Side-Chain Changes in a Minibinder Against a C56 Peptidase

The starting design is a 63-residue minibinder that rests two strands and a helix against a helical stretch of its target, a family C56 peptidase from Alphaproteobacteria. All structures and changes in binding described here are predicted, not measured.

Target: MSNLSAFKGKKIAIMVASGFNEEQFLIVQKTILAAEGSYTIISRDIGTTNGWASEKWGLSYPVDQSVSETLAIDYDALIIPGGANQIETLSNDLHVRRILRAFLRENEPVALAGVSTMLLTTIDAAKGRKVAASDADSALLIAAGAEIIDQPTVKDQNLISATSGEAGISDLLEMLAQAIKESAN

Starting design: QRRHRARLEGDDLVLELKFPNGTWRRFRARIESEEQRERAREYIKAGDMMALAELIAELLRQQ

Backbone model:
């Protein structure tokens, strides 16, 4: 039985920088809308943010709210798609760090896809957490004190992580929905 | 207690990391430039576990 109905009536923050995995981003948007939820595109980018479509730049999408204006309390969950080309920008942005830290501190649901799991290391939030990570990302997470679970998607209470791949993003969204349901109780 | 070991084996960077449960995991990645080799040497000499882990991630993404 799917947990996706838990998105109904919920406001989901999708945080990205130019270079995000466009395929994953589109799956996230489609899934939330199909479940009668809503989303807000959060970015440091001004006006629009540009996706990465496999091996080249893809489409641009309007930014709904700046990271500088974003408060975790205004959202029911946070999701950050993967994307090797966005990770340097996200890692270095102080507001991205502030927002991610705020969600985790309040035990709000957070989903991190692919390389975006390394963002935990930028705010010293990896220690003691159970995460899914690809081989490429595992060394950094282990060095930061995380426990790598050999599954495509891992839910550690409010923190959900997934390796890359289409199946991983679908499971990530199911687990995020479950975390939203649990936080409502 | 030691949480990492690192060395160069020919053109490979080998990094071993200790899990919280005390077990070790080995990472091996091919160095593809002299710049990467010099960074690996520097990080090994410094004992910089986090820099070594970041370099491993970089190398594995390049394939």
């Amino acid at each position: 039985m799917s947990n996706l109905s838990a998105f109904k009536g919920k406001k989901i923050a999708i945080m990205v920088a130019s270079g995000f995995n466009e395929e994953q981003f589109l799956i996230v948007q489609k899934t939330i809308l199909a479940a009668e939820g809503s989303y807000t595109i959060i970015s440091r980018d001004i006006g629009t943010t540009n996706g990465w479509a496999s091996e080249k730049w893809g489409l641009s999408y309007p930014v709904d709210q700046s990271v500088s204006e974003t408060l975790a309390i205004d959202y029911d969950a946070l999701i950050i798609p993967g994307g090797a080309n966005q990770i340097e920008t996200l890692s270095n942005d102080l507001h991205v760090r502030r927002i991610l830290r705020a969600f985790l501190r309040e035990n709000e649901p957070v989903a991190l896809a692919g390389v975006s799991t390394m963002l935990l290391t930028t705010i010293d939030a990896a220690k003691g957490r159970k995460v899914a990570a690809s081989d490429a990302d595992s060394a950094l997470l282990i060095a930061a004190g995380a426990e790598i679970i050999d599954q495509p998607t891992v839910k550690d209470q409010n923190l959900i992580s997934a390796t890359s791949g289409e199946a991983g993003i679908s499971d990530l969204l199911e687990m995020l929905a479950q975390a939203i349901k649990e936080s409502a109780n | 207690q030691r949480r990492h070991r690192a060395r160069l084996e020919g053109d490979d960077l080998v990094l071993e990391l200790k899990f919280p449960n005390g077990t070790w995991r080995r990472f091996r990645a091919r160095i593809e430039s002299e710049e990467q080799r010099e960074r690996a040497r520097e990080y090994i000499k410094a004992g910089d576990m986090m820099a070594l882990a970041e370099l491993i991630a970089e190398l594995l993404r390049q394939q």

The binder's L17 and F19, on strand 2, and F27, on strand 3, gather around the target's I142, with L17 also covering A139 and A143, and F27 covering S138 and A139. From the binder's helix 2, M49, M50, A53, E54, I56 and L60 together span the target's A136, A139, L140, A143 and A144. Binder arginines line the edges: R25 pairs with D135, R61 pairs with D137, and R3 hydrogen-bonds to the backbone of I142 and A143. Each mutant is built on and compared with the baseline, the best design so far.

The first mutant combines L17T, F19W and R61W, and is predicted to associate with the target far less readily than the baseline. The changes shorten one side chain beside the target's I142, enlarge another, and remove the charge that pairs with D137. No reliable bound structure emerges, and the loss cannot be assigned to any single change.

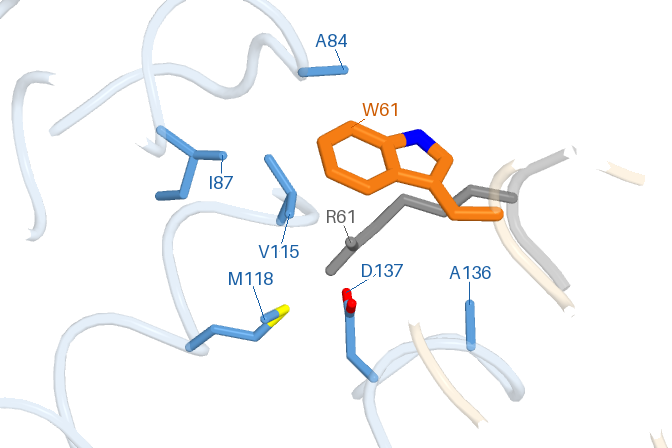
R61W near the target's V115, A136 and D137, with the old side chain in gray, the new one in orange and target residues in blue. Throughout, dashed lines are the polar contacts of just the one model drawn; the text goes by what most predictions agree on, which may be fewer bonds.

With P20N, E54T and L60W, computed affinity declines sharply. The binder's loop residue 20 only grazes the target around G145 and A146 in either form. T54 nearly loses the contact E54 makes with the target's L140, while W60 spreads from A136 onto D135. Lost packing or an oversized ring could be responsible, but this mutant does not separate them.

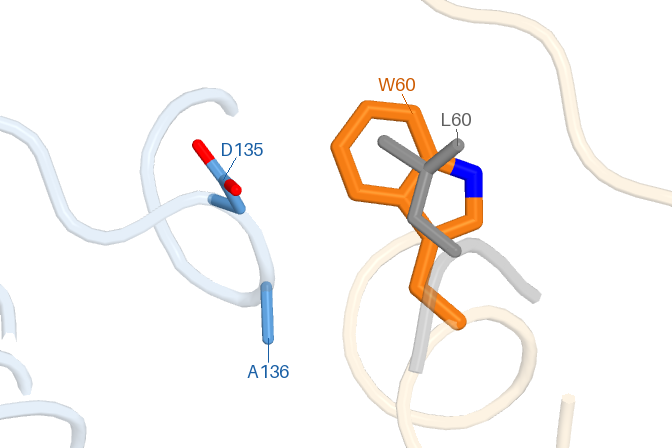
L60W beside the target's D135 and A136.

L17Q alone amounts to a large downgrade in predicted binding. Leucine covers the target's A139, I142 and A143, whereas glutamine yields no dependable pose. These nonpolar side chains offer an amide no hydrogen-bond partner, so burying it is probably costly.

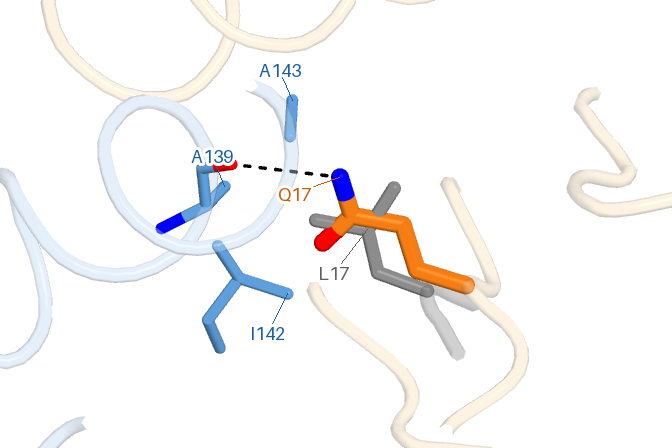
L17Q with the target's A139, I142 and A143.

F27L greatly weakens the modelled interaction. The binder's phenylalanine lies across the target's S138, A139 and I142, and with leucine the complex cannot be placed with confidence. Both residues are hydrophobic, which suggests that the reach or flat shape of the ring matters.

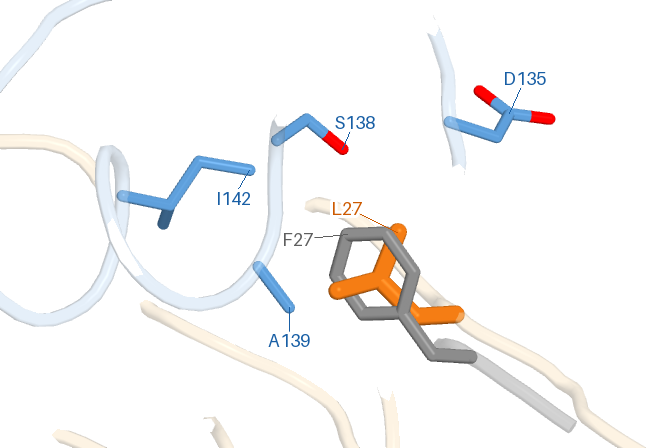
F27L with the target's D135, S138, A139 and I142.

The model estimates that K18R, F27M and E54M together diminish binding. The binder's residue 18 still only brushes the target's I142, and M54 keeps the contact with L140. M27 holds S138 and A139 but loses I142, which the binder's R25 now touches, and M50 comes away from A144. Loss of the ring is a plausible cause, though it is not isolated here.

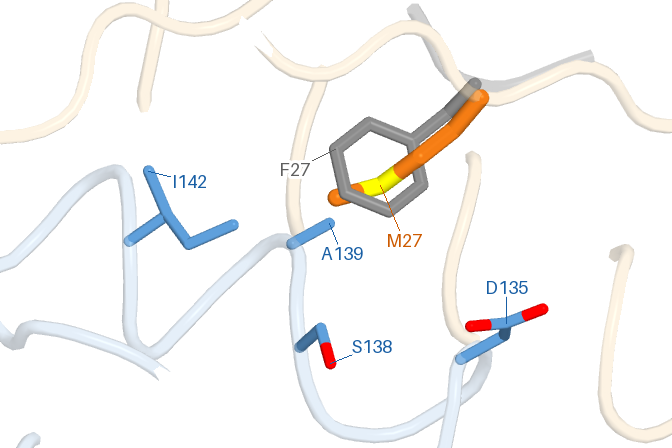
F27M with the target's D135, S138, A139 and I142.

The E35D mutant is predicted to associate about as readily as the baseline. This position in the binder's helix 1 makes no lasting contact with the target in either form, and the change keeps its charge. The baseline is retained.

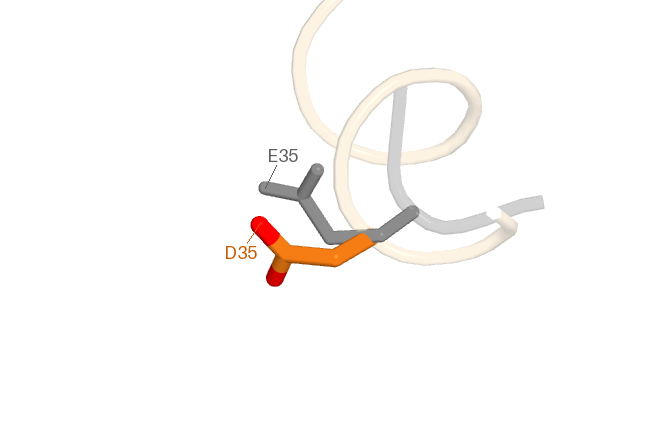
E35D, with no target residue near enough to be drawn.

On introducing L60T, computed affinity falls. Threonine packs on the target's A136 just as leucine does, so the partner is unchanged. A shorter, partly polar side chain may simply cover it less well.

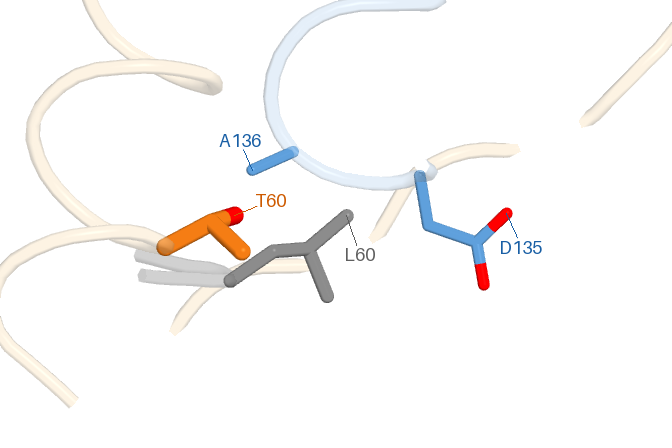
L60T beside the target's D135 and A136.

A53V is a major step down in predicted binding. The binder's alanine sits against the target's A139 and L140. Valine also reaches A143, but the binder's L17, M49 and M50 all lose that residue, while P20 gains G145. The two added methyl groups appear to wedge the surfaces apart, so one side chain gains contact at its neighbors' expense.

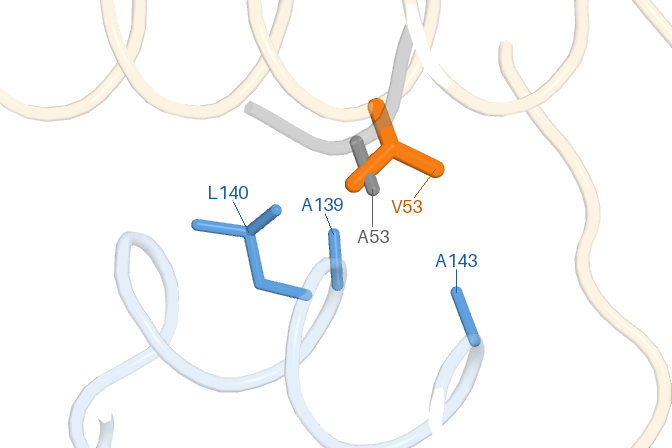
A53V against the target's A139, L140 and A143.

L60V weakens the modelled interaction. Valine still touches the target's A136 and, unlike threonine, is wholly nonpolar. Since both lose ground, polarity alone is an unlikely explanation. Their shared short shape, branched at the beta carbon, may reach less far and suit the binder's helix less well.

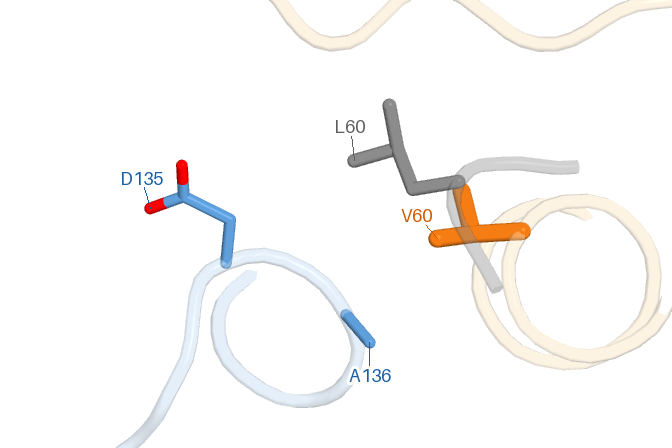
L60V beside the target's D135 and A136.

R61W on its own is estimated to reduce binding. Arginine forms a salt bridge with the target's D137, whereas tryptophan hydrogen-bonds to it and packs on A84 and V115. The added packing apparently does not repay the loss of the charge pair.

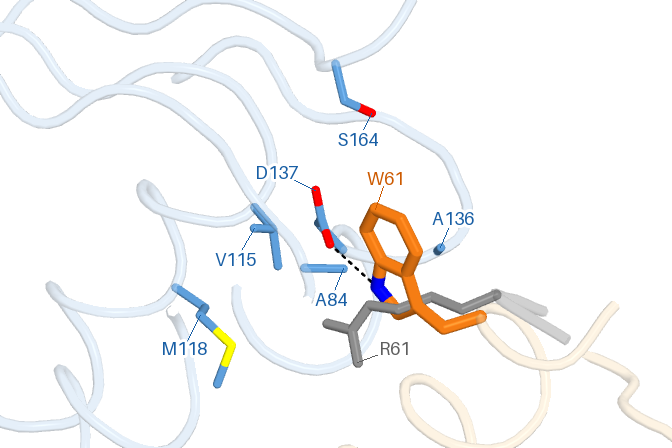
R61W among the target's A84, V115, A136 and D137.

With L17M, the binder is expected to associate less readily. Methionine covers the same target residues as leucine, A139, I142 and A143, but the binder's R3 loses its hydrogen bond to the backbone of A143. Nonpolar character seems insufficient here, and leucine's compact, branched shape may seat the binder better.

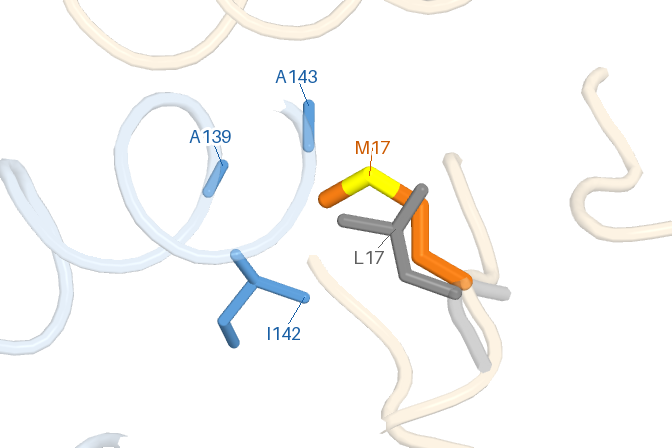
L17M with the target's A139, I142 and A143.

F19L raises computed affinity by a large margin. Both side chains pack on the target's I142, so the contacts do not explain the gain. One possibility is that a bulky ring fits this spot on strand 2 poorly. The F19L mutant becomes the baseline.

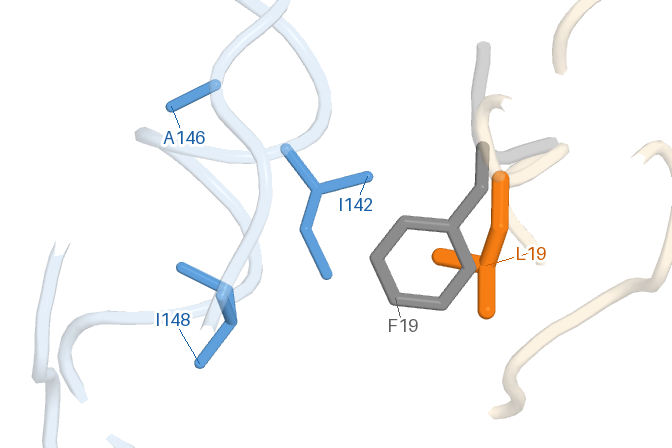
F19L near the target's I142, A146 and I148.

L19Q, T23S and R26K together give an upgrade in predicted binding. Q19 keeps the packing on the target's I142 and adds a hydrogen bond to the backbone of I148. The adjoining binder loop also engages, with P20 packing on A146 and E147 and N21 hydrogen-bonding to E147. Meanwhile R25 gives up its salt bridge to D135, and R61 loses a contact with V115.

Binder positions 23 and 26 have no steady contact before or after, so Q19 is the likeliest contributor, although it is not tested alone. Unlike position 17, position 19 offers an amide a backbone partner. All three changes pass into the baseline.

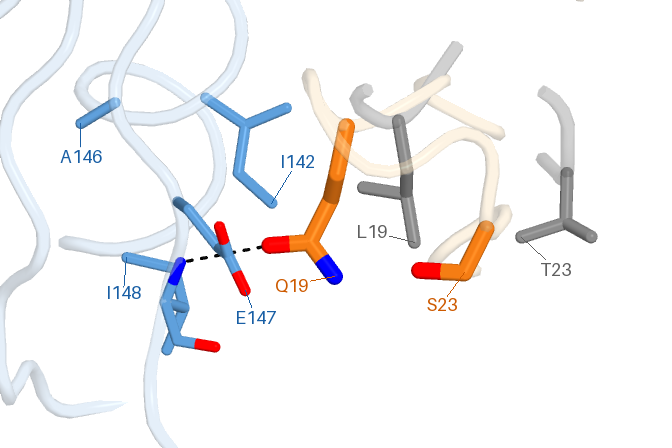
L19Q and T23S, with the target's I142, A146, E147 and I148.

R25K leaves the modelled interaction about as strong as before. In the present baseline, the binder's R25 packs on the target's I142 and I148, hydrogen-bonds to the backbone of I148 and pairs with D150. Lysine keeps only the packing on I142. The lost contacts may be worth little because water competes for exposed polar groups. R25 stays in the baseline.

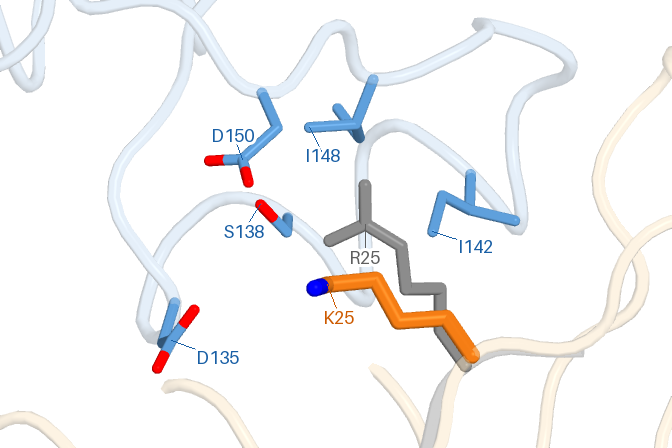
R25K with the target's I142, I148 and D150.

The combination of R3L, L17G and Q19M is estimated to diminish binding severely. The binder's R3 only skims the target in this baseline, and L3 now packs on A139, I142 and A143, with Q1 also reaching I142. However, G17 and M19 make no stable contact, and the loop at P20 and N21 releases A146 and E147. The binder's N-terminus seems to be a poor substitute for strand 2, though the three effects cannot be separated.

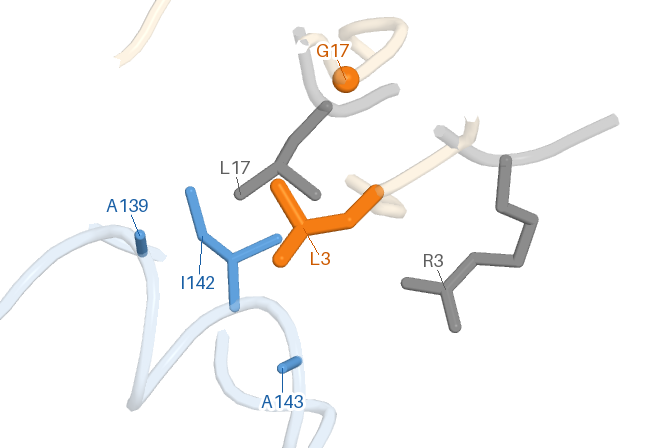
R3L and L17G near the target's A139, I142 and A143, with the old binder laid onto the new pose.

The R2D mutant is predicted to associate about as readily as the baseline. The change reverses a charge near the binder's N-terminus, but neither residue holds a contact with the target. It is not carried forward.

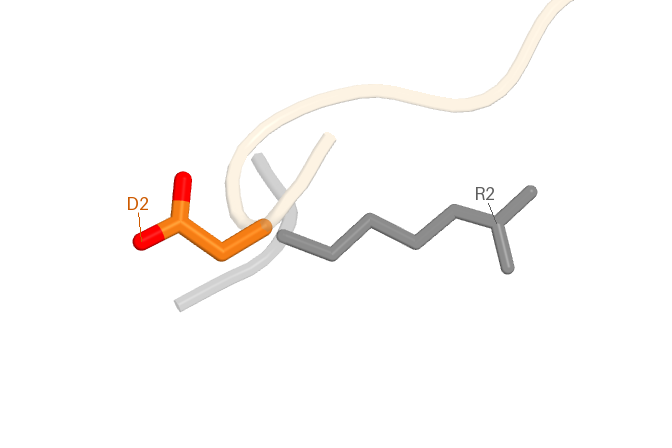
R2D, with no target residue within drawing range.

With L60M, computed affinity is on par with the baseline. Both side chains pack on the target's D135 and A136, although the binder's R25 loses its hydrogen bond to I148. Methionine, like leucine, is fairly long and suits a helix, which may be what threonine and valine lack. L60 is kept.

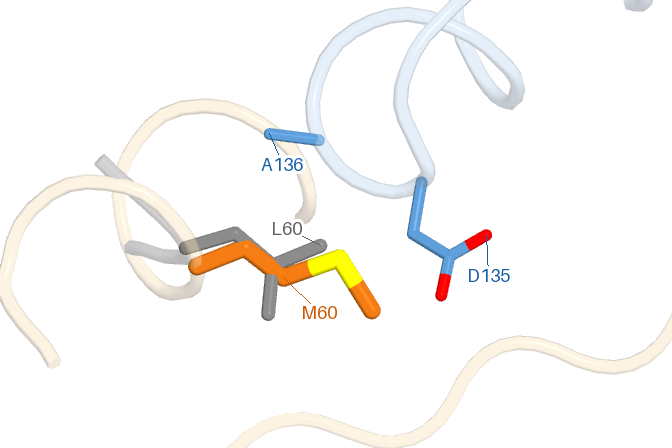
L60M beside the target's D135 and A136.

F27V is a downgrade in predicted binding. Valine loses the target's I142 and only grazes D135, S138 and A139. The binder's R25 regains its salt bridge to D135 but loses the hydrogen bond to I148, and I56 lifts off A139. This again suggests that the ring fills space that smaller side chains cannot.

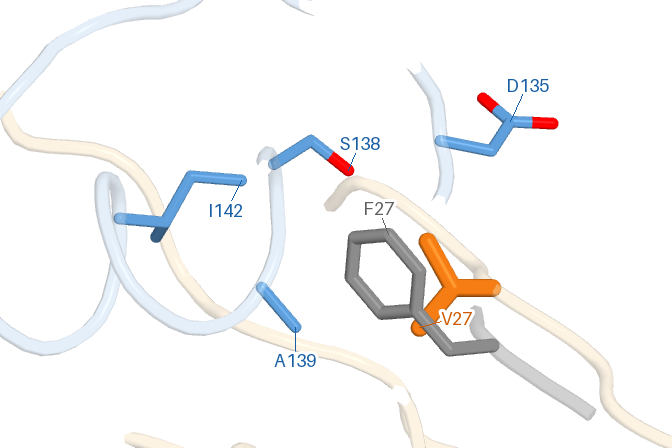
F27V with the target's D135, S138, A139 and I142.

The best design overall carries F19Q, T23S and R26K relative to the start, with position 19 changed by way of leucine. It is predicted to bind far better than the starting design, and its interface is modelled with confidence.

Final design: QRRHRARLEGDDLVLELKQPNGSWRKFRARIESEEQRERAREYIKAGDMMALAELIAELLRQQ

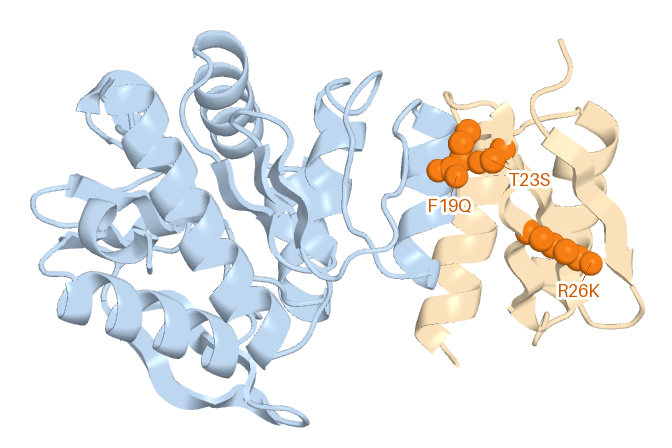
The final complex, with the target in pale blue, the binder in pale orange and the side chains that differ from the start as orange spheres.

The predictions favor a close nonpolar fit around the target's A139, L140, I142 and A143. On the binder's strands, this means leucine at 17 and phenylalanine at 27, since every mutant that replaces either fares worse. On helix 2, they favor a small alanine at 53, which leaves room for M49 and M50 to reach A143, while E54 and I56 cover L140 and A139. Position 60 calls for leucine or methionine over the target's A136.

At the edges, the predictions favor arginine at binder position 61, paired with the target's D137. At 19, leucine is much preferred to phenylalanine, and the best design has a glutamine that reaches the backbone of I148, with P20 and N21 resting on the adjoining target loop. Position 25 accepts arginine or lysine, and the changes tried at 2 and 35 matter little. The things to avoid are a polar side chain at 17, a ring at 19, loss of the ring at 27, added bulk at 53, a short branched residue at 60, and trading the charge at 61 for aromatic packing.